Q: The target is an ASCH domain-containing protein from Bdellovibrionota.

Target sequence: MKYNALSIVWPNGSKIASGEKKLEIRSWTPPADFDFKGDLLIVENNNFLRKEGEIDPAGKPVALVKIKNVRPFRADDLLDACWDKWEPGLFAWELTDVRPLKSDKVAVAARKIYELEIDL

Starting minibinder: MTENERTLKDAEEVIELIQAYLNGEEELSNEEALELLHEISQYVKGKMKRSKFLSEHASDPAIKAENGKAFPALKEIMKALEEKTAQVIEKIAQ

In silico complex, binder last:
Amino acid sequence: MKYNALSIVWPNGSKIASGEKKLEIRSWTPPADFDFKGDLLIVENNNFLRKEGEIDPAGKPVALVKIKNVRPFRADDLLDACWDKWEPGLFAWELTDVRPLKSDKVAVAARKIYELEIDL
Amino acid sequence: MTENERTLKDAEEVIELIQAYLNGEEELSNEEALELLHEISQYVKGKMKRSKFLSEHASDPAIKAENGKAFPALKEIMKALEEKTAQVIEKIAQ
């Protein structure tokens, strides 16, 4: 099955899966053609991906979510974002319909939002 | 090279790139500079928390010692990343 995927560095992907982290914080927003009614697969990775096209083949699928809304990051978001310091110029992605995964599967982690085919 | 040494090297390279951006010597956009700083900061913060845990609780003495040495270095690089982030934010606000 094909998914839109987002890679999130450990342990923040696991915090989304547990419900502890309710907001994903990014300096960019989903592309204009992103289907907000569709699922977003959260892939947790351990290696920094700096350059366009870089991948980590050892990512872990941890949750399916939906992006409910994307709005500017606010100082009162710190707890829900699991962040300790507010900074301007960031966007809060409100996550909903969180479905934790108990898969032992491995998935490619990549930058931004990417397409991933996997059977969960 | 250990995972901690790789993390420190990655962060140092980003700090150098951001300093070049602040000096007008690098062709990053404001959005790209913040994105890079945000991403490396989350990465370093995760590794810093892990190195602290292992320095206190690892049963293997080599792992405990390696992470005991790494944690203060990761903490210092995290402070440097925070300083660079503040500088970029200030530049964008101009």

A: The structures here are computed rather than measured, so every effect on binding is a prediction.

Q: In the binder's second helix, Glu35 lies against target Trp28 and forms salt bridges with target Arg111 and Lys112, while Leu36 touches target Phe48. What do E35P and L36S do?

A: Predicted binding is much weaker, and the complex cannot be modeled reliably. Proline may disrupt the helix and serine offers little nonpolar surface, but their effects cannot be separated.

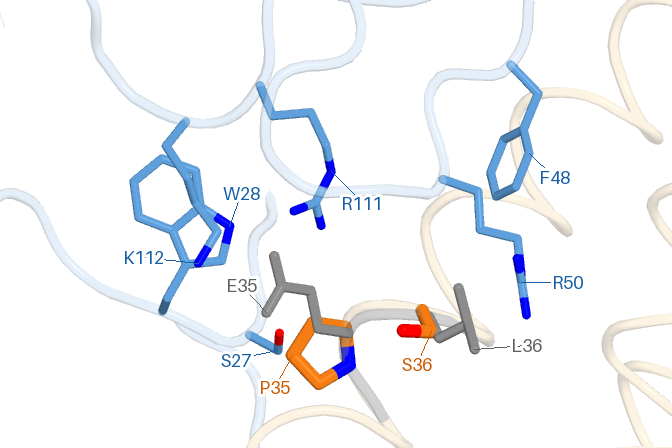
E35P and L36S, overlaid on the earlier pose near target Trp28, Phe48 and Arg111, with old side chains gray, new ones orange and target residues blue. Only one of the repeated predictions is pictured each time, with dashes for its possible hydrogen bonds; some don't hold up in repeat predictions, and the text doesn't count them.

Q: Binder Ile40 also rests on target Phe48. What about I40R?

A: The swap is predicted to be deleterious, and the binder's placement becomes uncertain. A long, charged side chain probably suits this aromatic contact poorly.

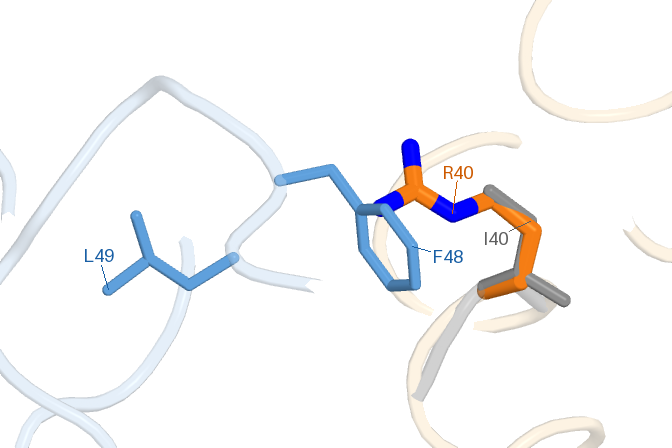
I40R, overlaid on the earlier pose near target Phe48 and Leu49.

Q: K45F replaces a binder lysine that pairs with target Asp84. How does it fare?

A: Predicted binding is stronger, making this the incumbent. Phe45 lies against target Trp83 and Asp84, and binder Ser41 and Met78 also reach Trp83. Covering that tryptophan seems worth more than the salt bridge.

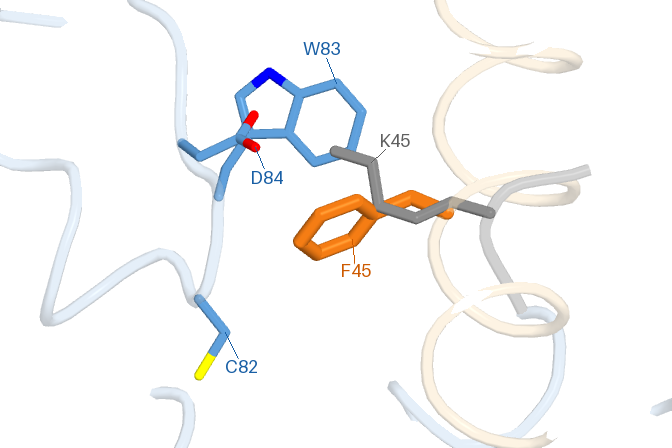
K45F beside target Cys82, Trp83 and Asp84.

Q: Binder Ile40 meets target Phe48, and Gln42 touches target Trp83 and hydrogen-bonds to the target backbone at Ile25. What happens with I40Y and Q42R?

A: The design is far inferior by the score, with no dependable placement. Either larger side chain could crowd the interface.

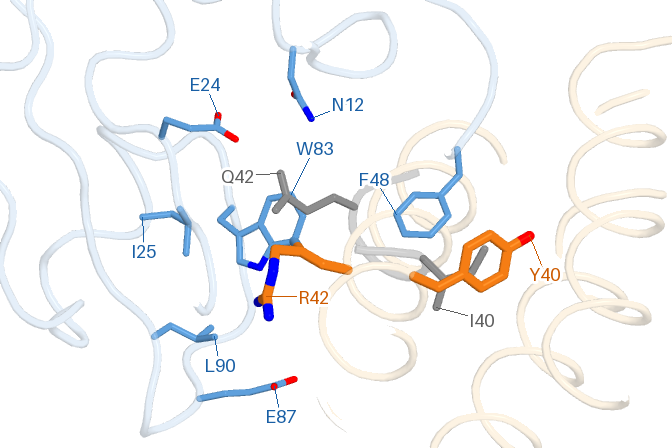
I40Y and Q42R near target Asn12, Ile25, Phe48 and Trp83.

Q: Binder Glu35 pairs with target Arg111 and Lys112, and Glu39 with Arg111 while touching target Phe48. What follows from E35K and E39K?

A: Predicted binding is sharply reduced, and no reliable arrangement emerges. Two lysines facing a positive patch plausibly repel it.

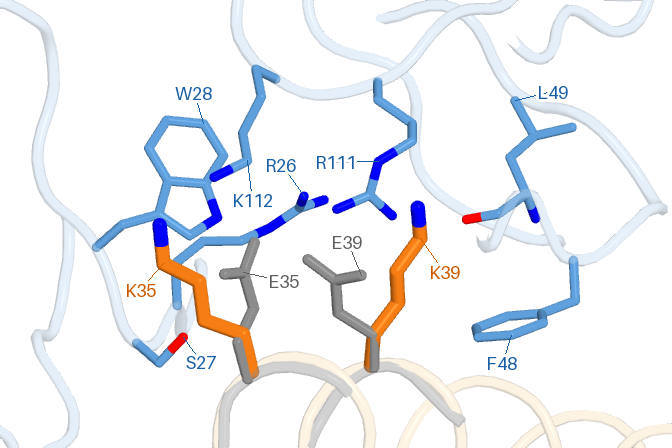
E35K and E39K, overlaid on the earlier pose near target Trp28, Arg111 and Lys112.

Q: Binder His38 hydrogen-bonds to the backbone of target Ile25 and touches target Leu90, and Ile40 sits on target Phe48. What of H38E with I40V?

A: Predicted binding is weaker and the geometry uncertain. Glutamate may be unable to replace histidine's hydrogen bond, or valine may cover too little of Phe48.

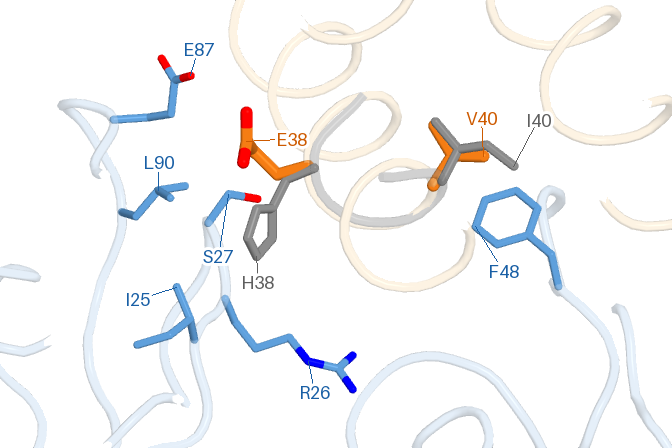
H38E and I40V near target Ile25, Phe48 and Leu90.

Q: In the binder's third helix, Thr85 grazes target Glu87. What does T85N do?

A: It is inferior by the score. Asn85 gains a hydrogen bond to Glu87, but binder Ile89 loses contact with target Pro88. An exposed hydrogen bond may not repay that nonpolar contact.

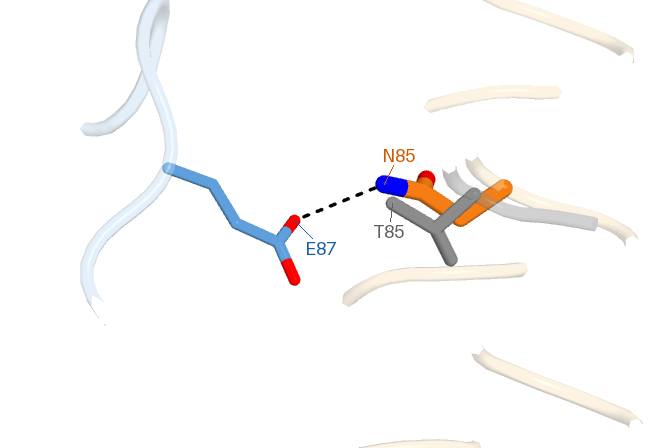
T85N beside target Glu87.

Q: Binder Leu36 touches target Phe48 and Arg50. And L36Y?

A: The swap is predicted to be neutral, so the incumbent stays. Tyr36 leans on target Arg50 and hydrogen-bonds to its backbone but leaves Phe48, apparently an even trade.

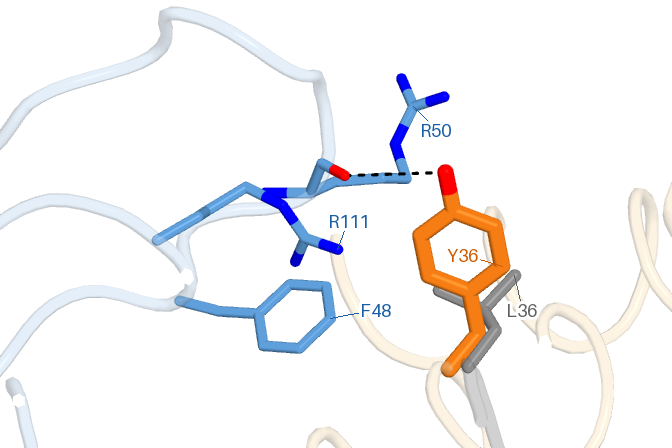
L36Y near target Phe48, Arg50 and Arg111.

Q: Binder Gly46 just brushes target Trp10 and Pro11. What comes of G46K?

A: It is predicted to be strongly deleterious, leaving no trustworthy model of the complex. The helix probably passes too close to the target here to fit a lysine.

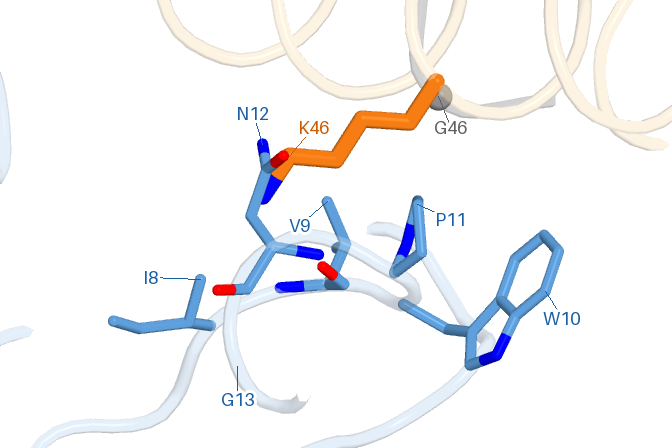
G46K, overlaid on the earlier pose near target Trp10 and Pro11.

Q: Binder Glu35 still contacts target Trp28, Arg111 and Lys112. How does E35F compare?

A: Predicted binding is essentially unchanged, and the swap is not kept. Phe35 lies against all three, while binder Glu32 takes over pairing with Arg111 from Glu35 and Glu39. A negative charge at 35 therefore looks dispensable.

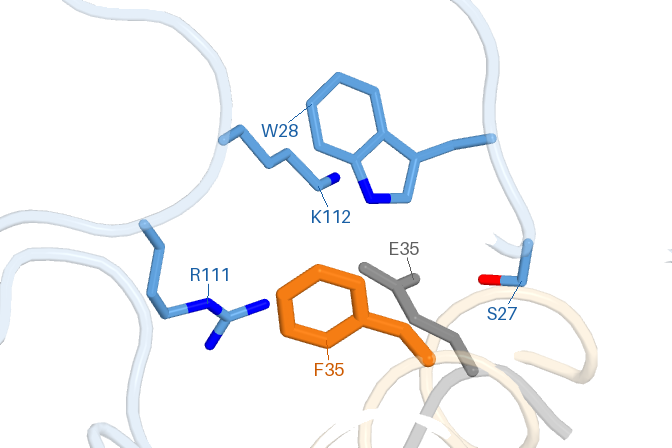
E35F near target Trp28, Arg111 and Lys112.

Q: Binder Leu34 skims target Pro88, and Tyr43 contacts target Val9, Asn47 and Phe48. What about L34R and Y43L?

A: Predicted binding is greatly improved, and both swaps enter the incumbent. Arg34 forms a salt bridge with target Glu87 and a hydrogen bond to the backbone of Pro88. Leu43 keeps only the Val9 contact, and binder Glu31 pairs with target Lys112. The arginine's polar bonds are a plausible cause, though the smaller leucine may also help the helix settle.

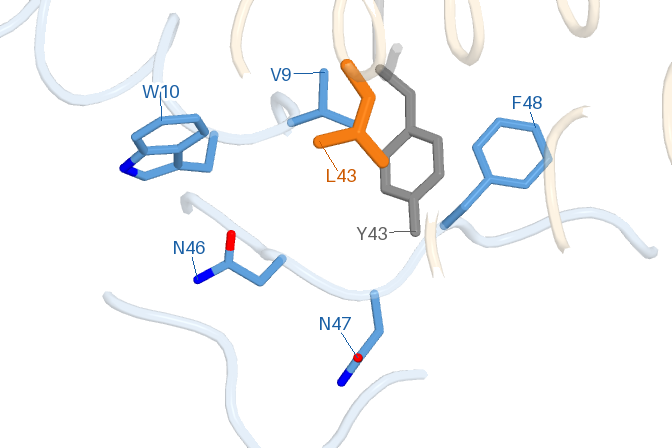
Y43L near target Val9, Asn47 and Phe48.

Q: Leu17, in the binder's first helix, touches target Arg50, and binder Lys49 sits near the like-charged target Lys15. What do L17E and K49D bring?

A: The design is level by the score, and the incumbent stands. Glu17 pairs with target Arg50 and Lys51, and Asp49 with Lys15. Losses may offset these gains: the Glu31 salt bridge goes, as do hydrogen bonds to target Asn12 and Asn46.

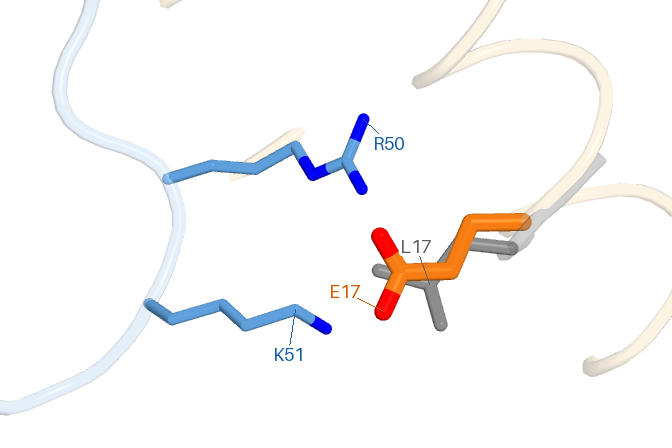
L17E beside target Arg50 and Lys51.

Q: Binder Asp10 touches target Phe48, while Gln42 hydrogen-bonds to target Asn12 and rests on target Trp83. How do D10Y and Q42Y fare?

A: Predicted binding is reduced. Tyr10 hydrogen-bonds to target Asn47, and Tyr42 to target Lys21 and the backbone of target Ala81. However, the bond to Asn12 disappears, along with links to target Lys112 and Asn46. The rings may displace better interactions than they add.

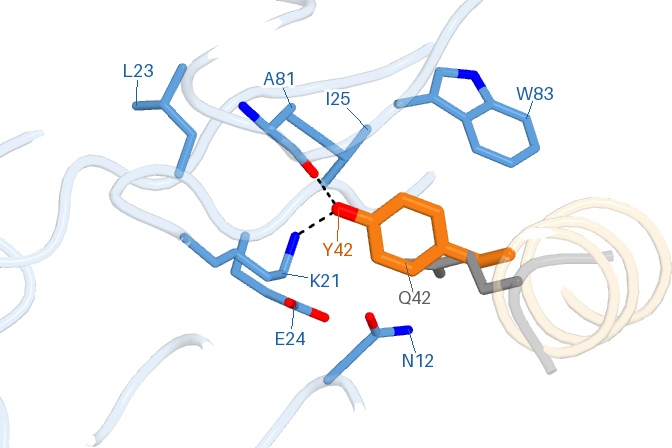
Q42Y near target Asn12, Lys21, Ala81 and Trp83.

Q: Neither Leu54 in the binder's second helix nor Pro72 in its third has lasting contact with the target. What about L54N and P72L?

A: The pair is predicted to be beneficial and joins the incumbent. Neither new residue reaches the target, though binder Glu39 and Leu43 now touch target Phe48. Removing a helical proline might steady the fold, but the contacts do not establish a cause.

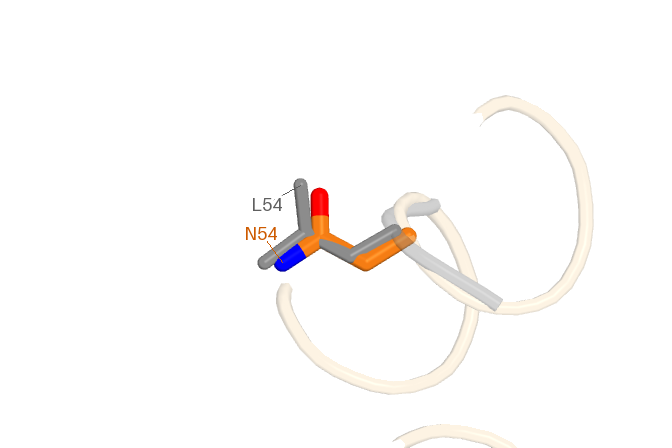
L54N, with no target residue close enough to draw.

Q: Binder Leu17 now only grazes target Arg50, and Glu35 hydrogen-bonds to target Ser27 and Trp28. What happens with L17F and E35F?

A: Predicted binding is about the same, so neither is retained. Phe17 rests on Arg50, and Phe35 on target Trp28, Arg111 and Lys112. The added ring contacts may simply balance the lost hydrogen bonds.

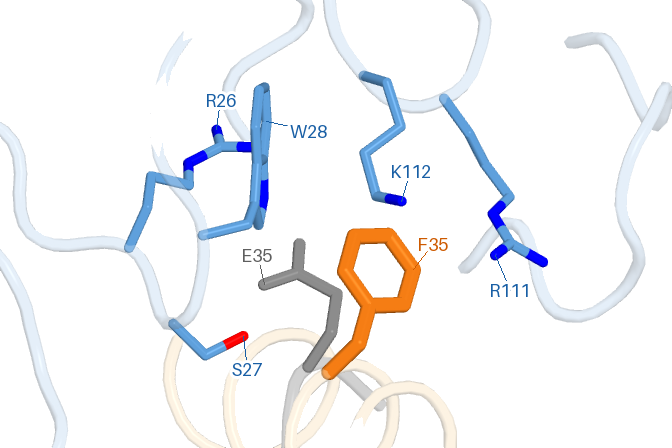
E35F near target Ser27, Trp28, Arg111 and Lys112.

Q: Binder Arg34 bonds to target Glu87 and the backbone of target Pro88. What does R34F do?

A: Predicted binding is far weaker. Phe34 touches target Ser27, Gly89 and Leu90 but makes neither polar bond, and binder Glu35 loses its hydrogen bond to Trp28. This single swap suggests that arginine contributed to the earlier gain from L34R and Y43L.

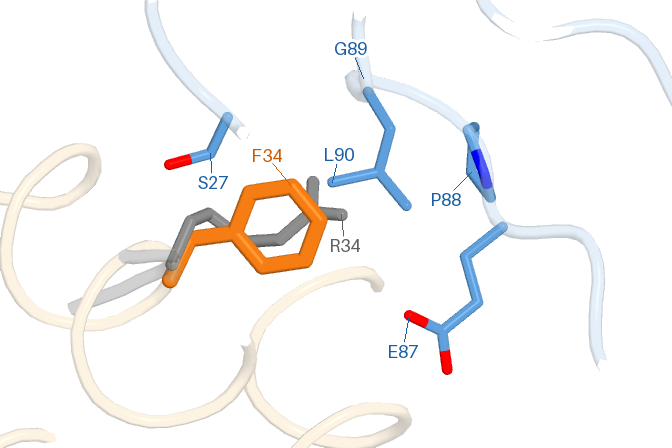
R34F near target Ser27, Glu87, Pro88 and Leu90.

Q: Binder Val14 contacts target Phe48, and Ser41 contacts target Trp83. What about V14A and S41A?

A: The design is inferior by the score. Ala41 still meets Trp83, but Ala14 hardly reaches Phe48, and binder Glu32 loses its salt bridge to target Arg111. Thinner coverage of Phe48 is a plausible cause, though neither swap is tested alone.

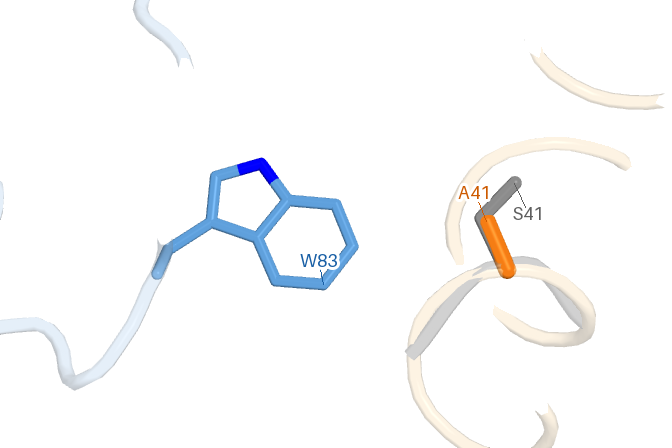
S41A beside target Trp83.

Q: Which design is best overall?

A: The one carrying L34R, Y43L, K45F, L54N and P72L. Its predicted binding is much stronger than the starting design's, and its interface is modeled with confidence.

Final sequence: MTENERTLKDAEEVIELIQAYLNGEEELSNEEARELLHEISQLVFGKMKRSKFNSEHASDPAIKAENGKAFLALKEIMKALEEKTAQVIEKIAQ

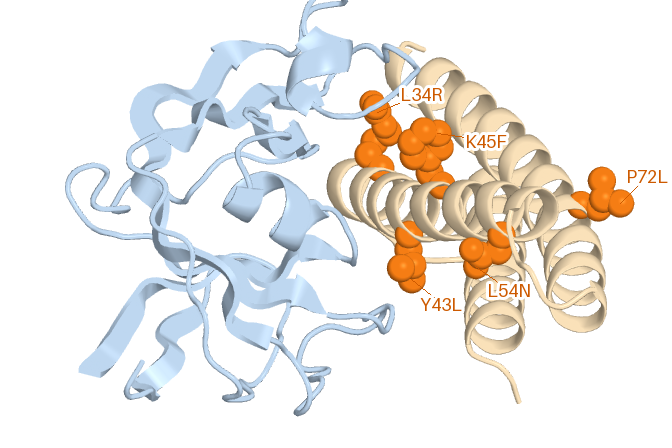
The final complex, with the target pale blue, the binder pale orange and side chains that differ from the start as orange spheres.

Q: What does this target want from a binder?

A: The predictions favor an interface carried mainly by the second helix. They favor arginine at binder position 34, bonding to target Glu87 and Pro88, and an aromatic ring at 45 against target Trp83. Medium-sized nonpolar residues, Val14, Ile40 and Leu43, suit target Phe48. His38 and Gln42 supply hydrogen bonds to target Ile25 and Asn12 and seem worth keeping, although they are only changed alongside other residues. Position 35 accepts glutamate or phenylalanine, and 36 leucine or tyrosine.

The predictions disfavor a long side chain at Gly46, arginine at 40, phenylalanine at 34, lysines at both 35 and 39 facing the target's positive patch, and proline at 35 combined with serine at 36. Extra salt bridges or hydrogen bonds at the rim bring no predicted gain here when existing contacts are lost in exchange.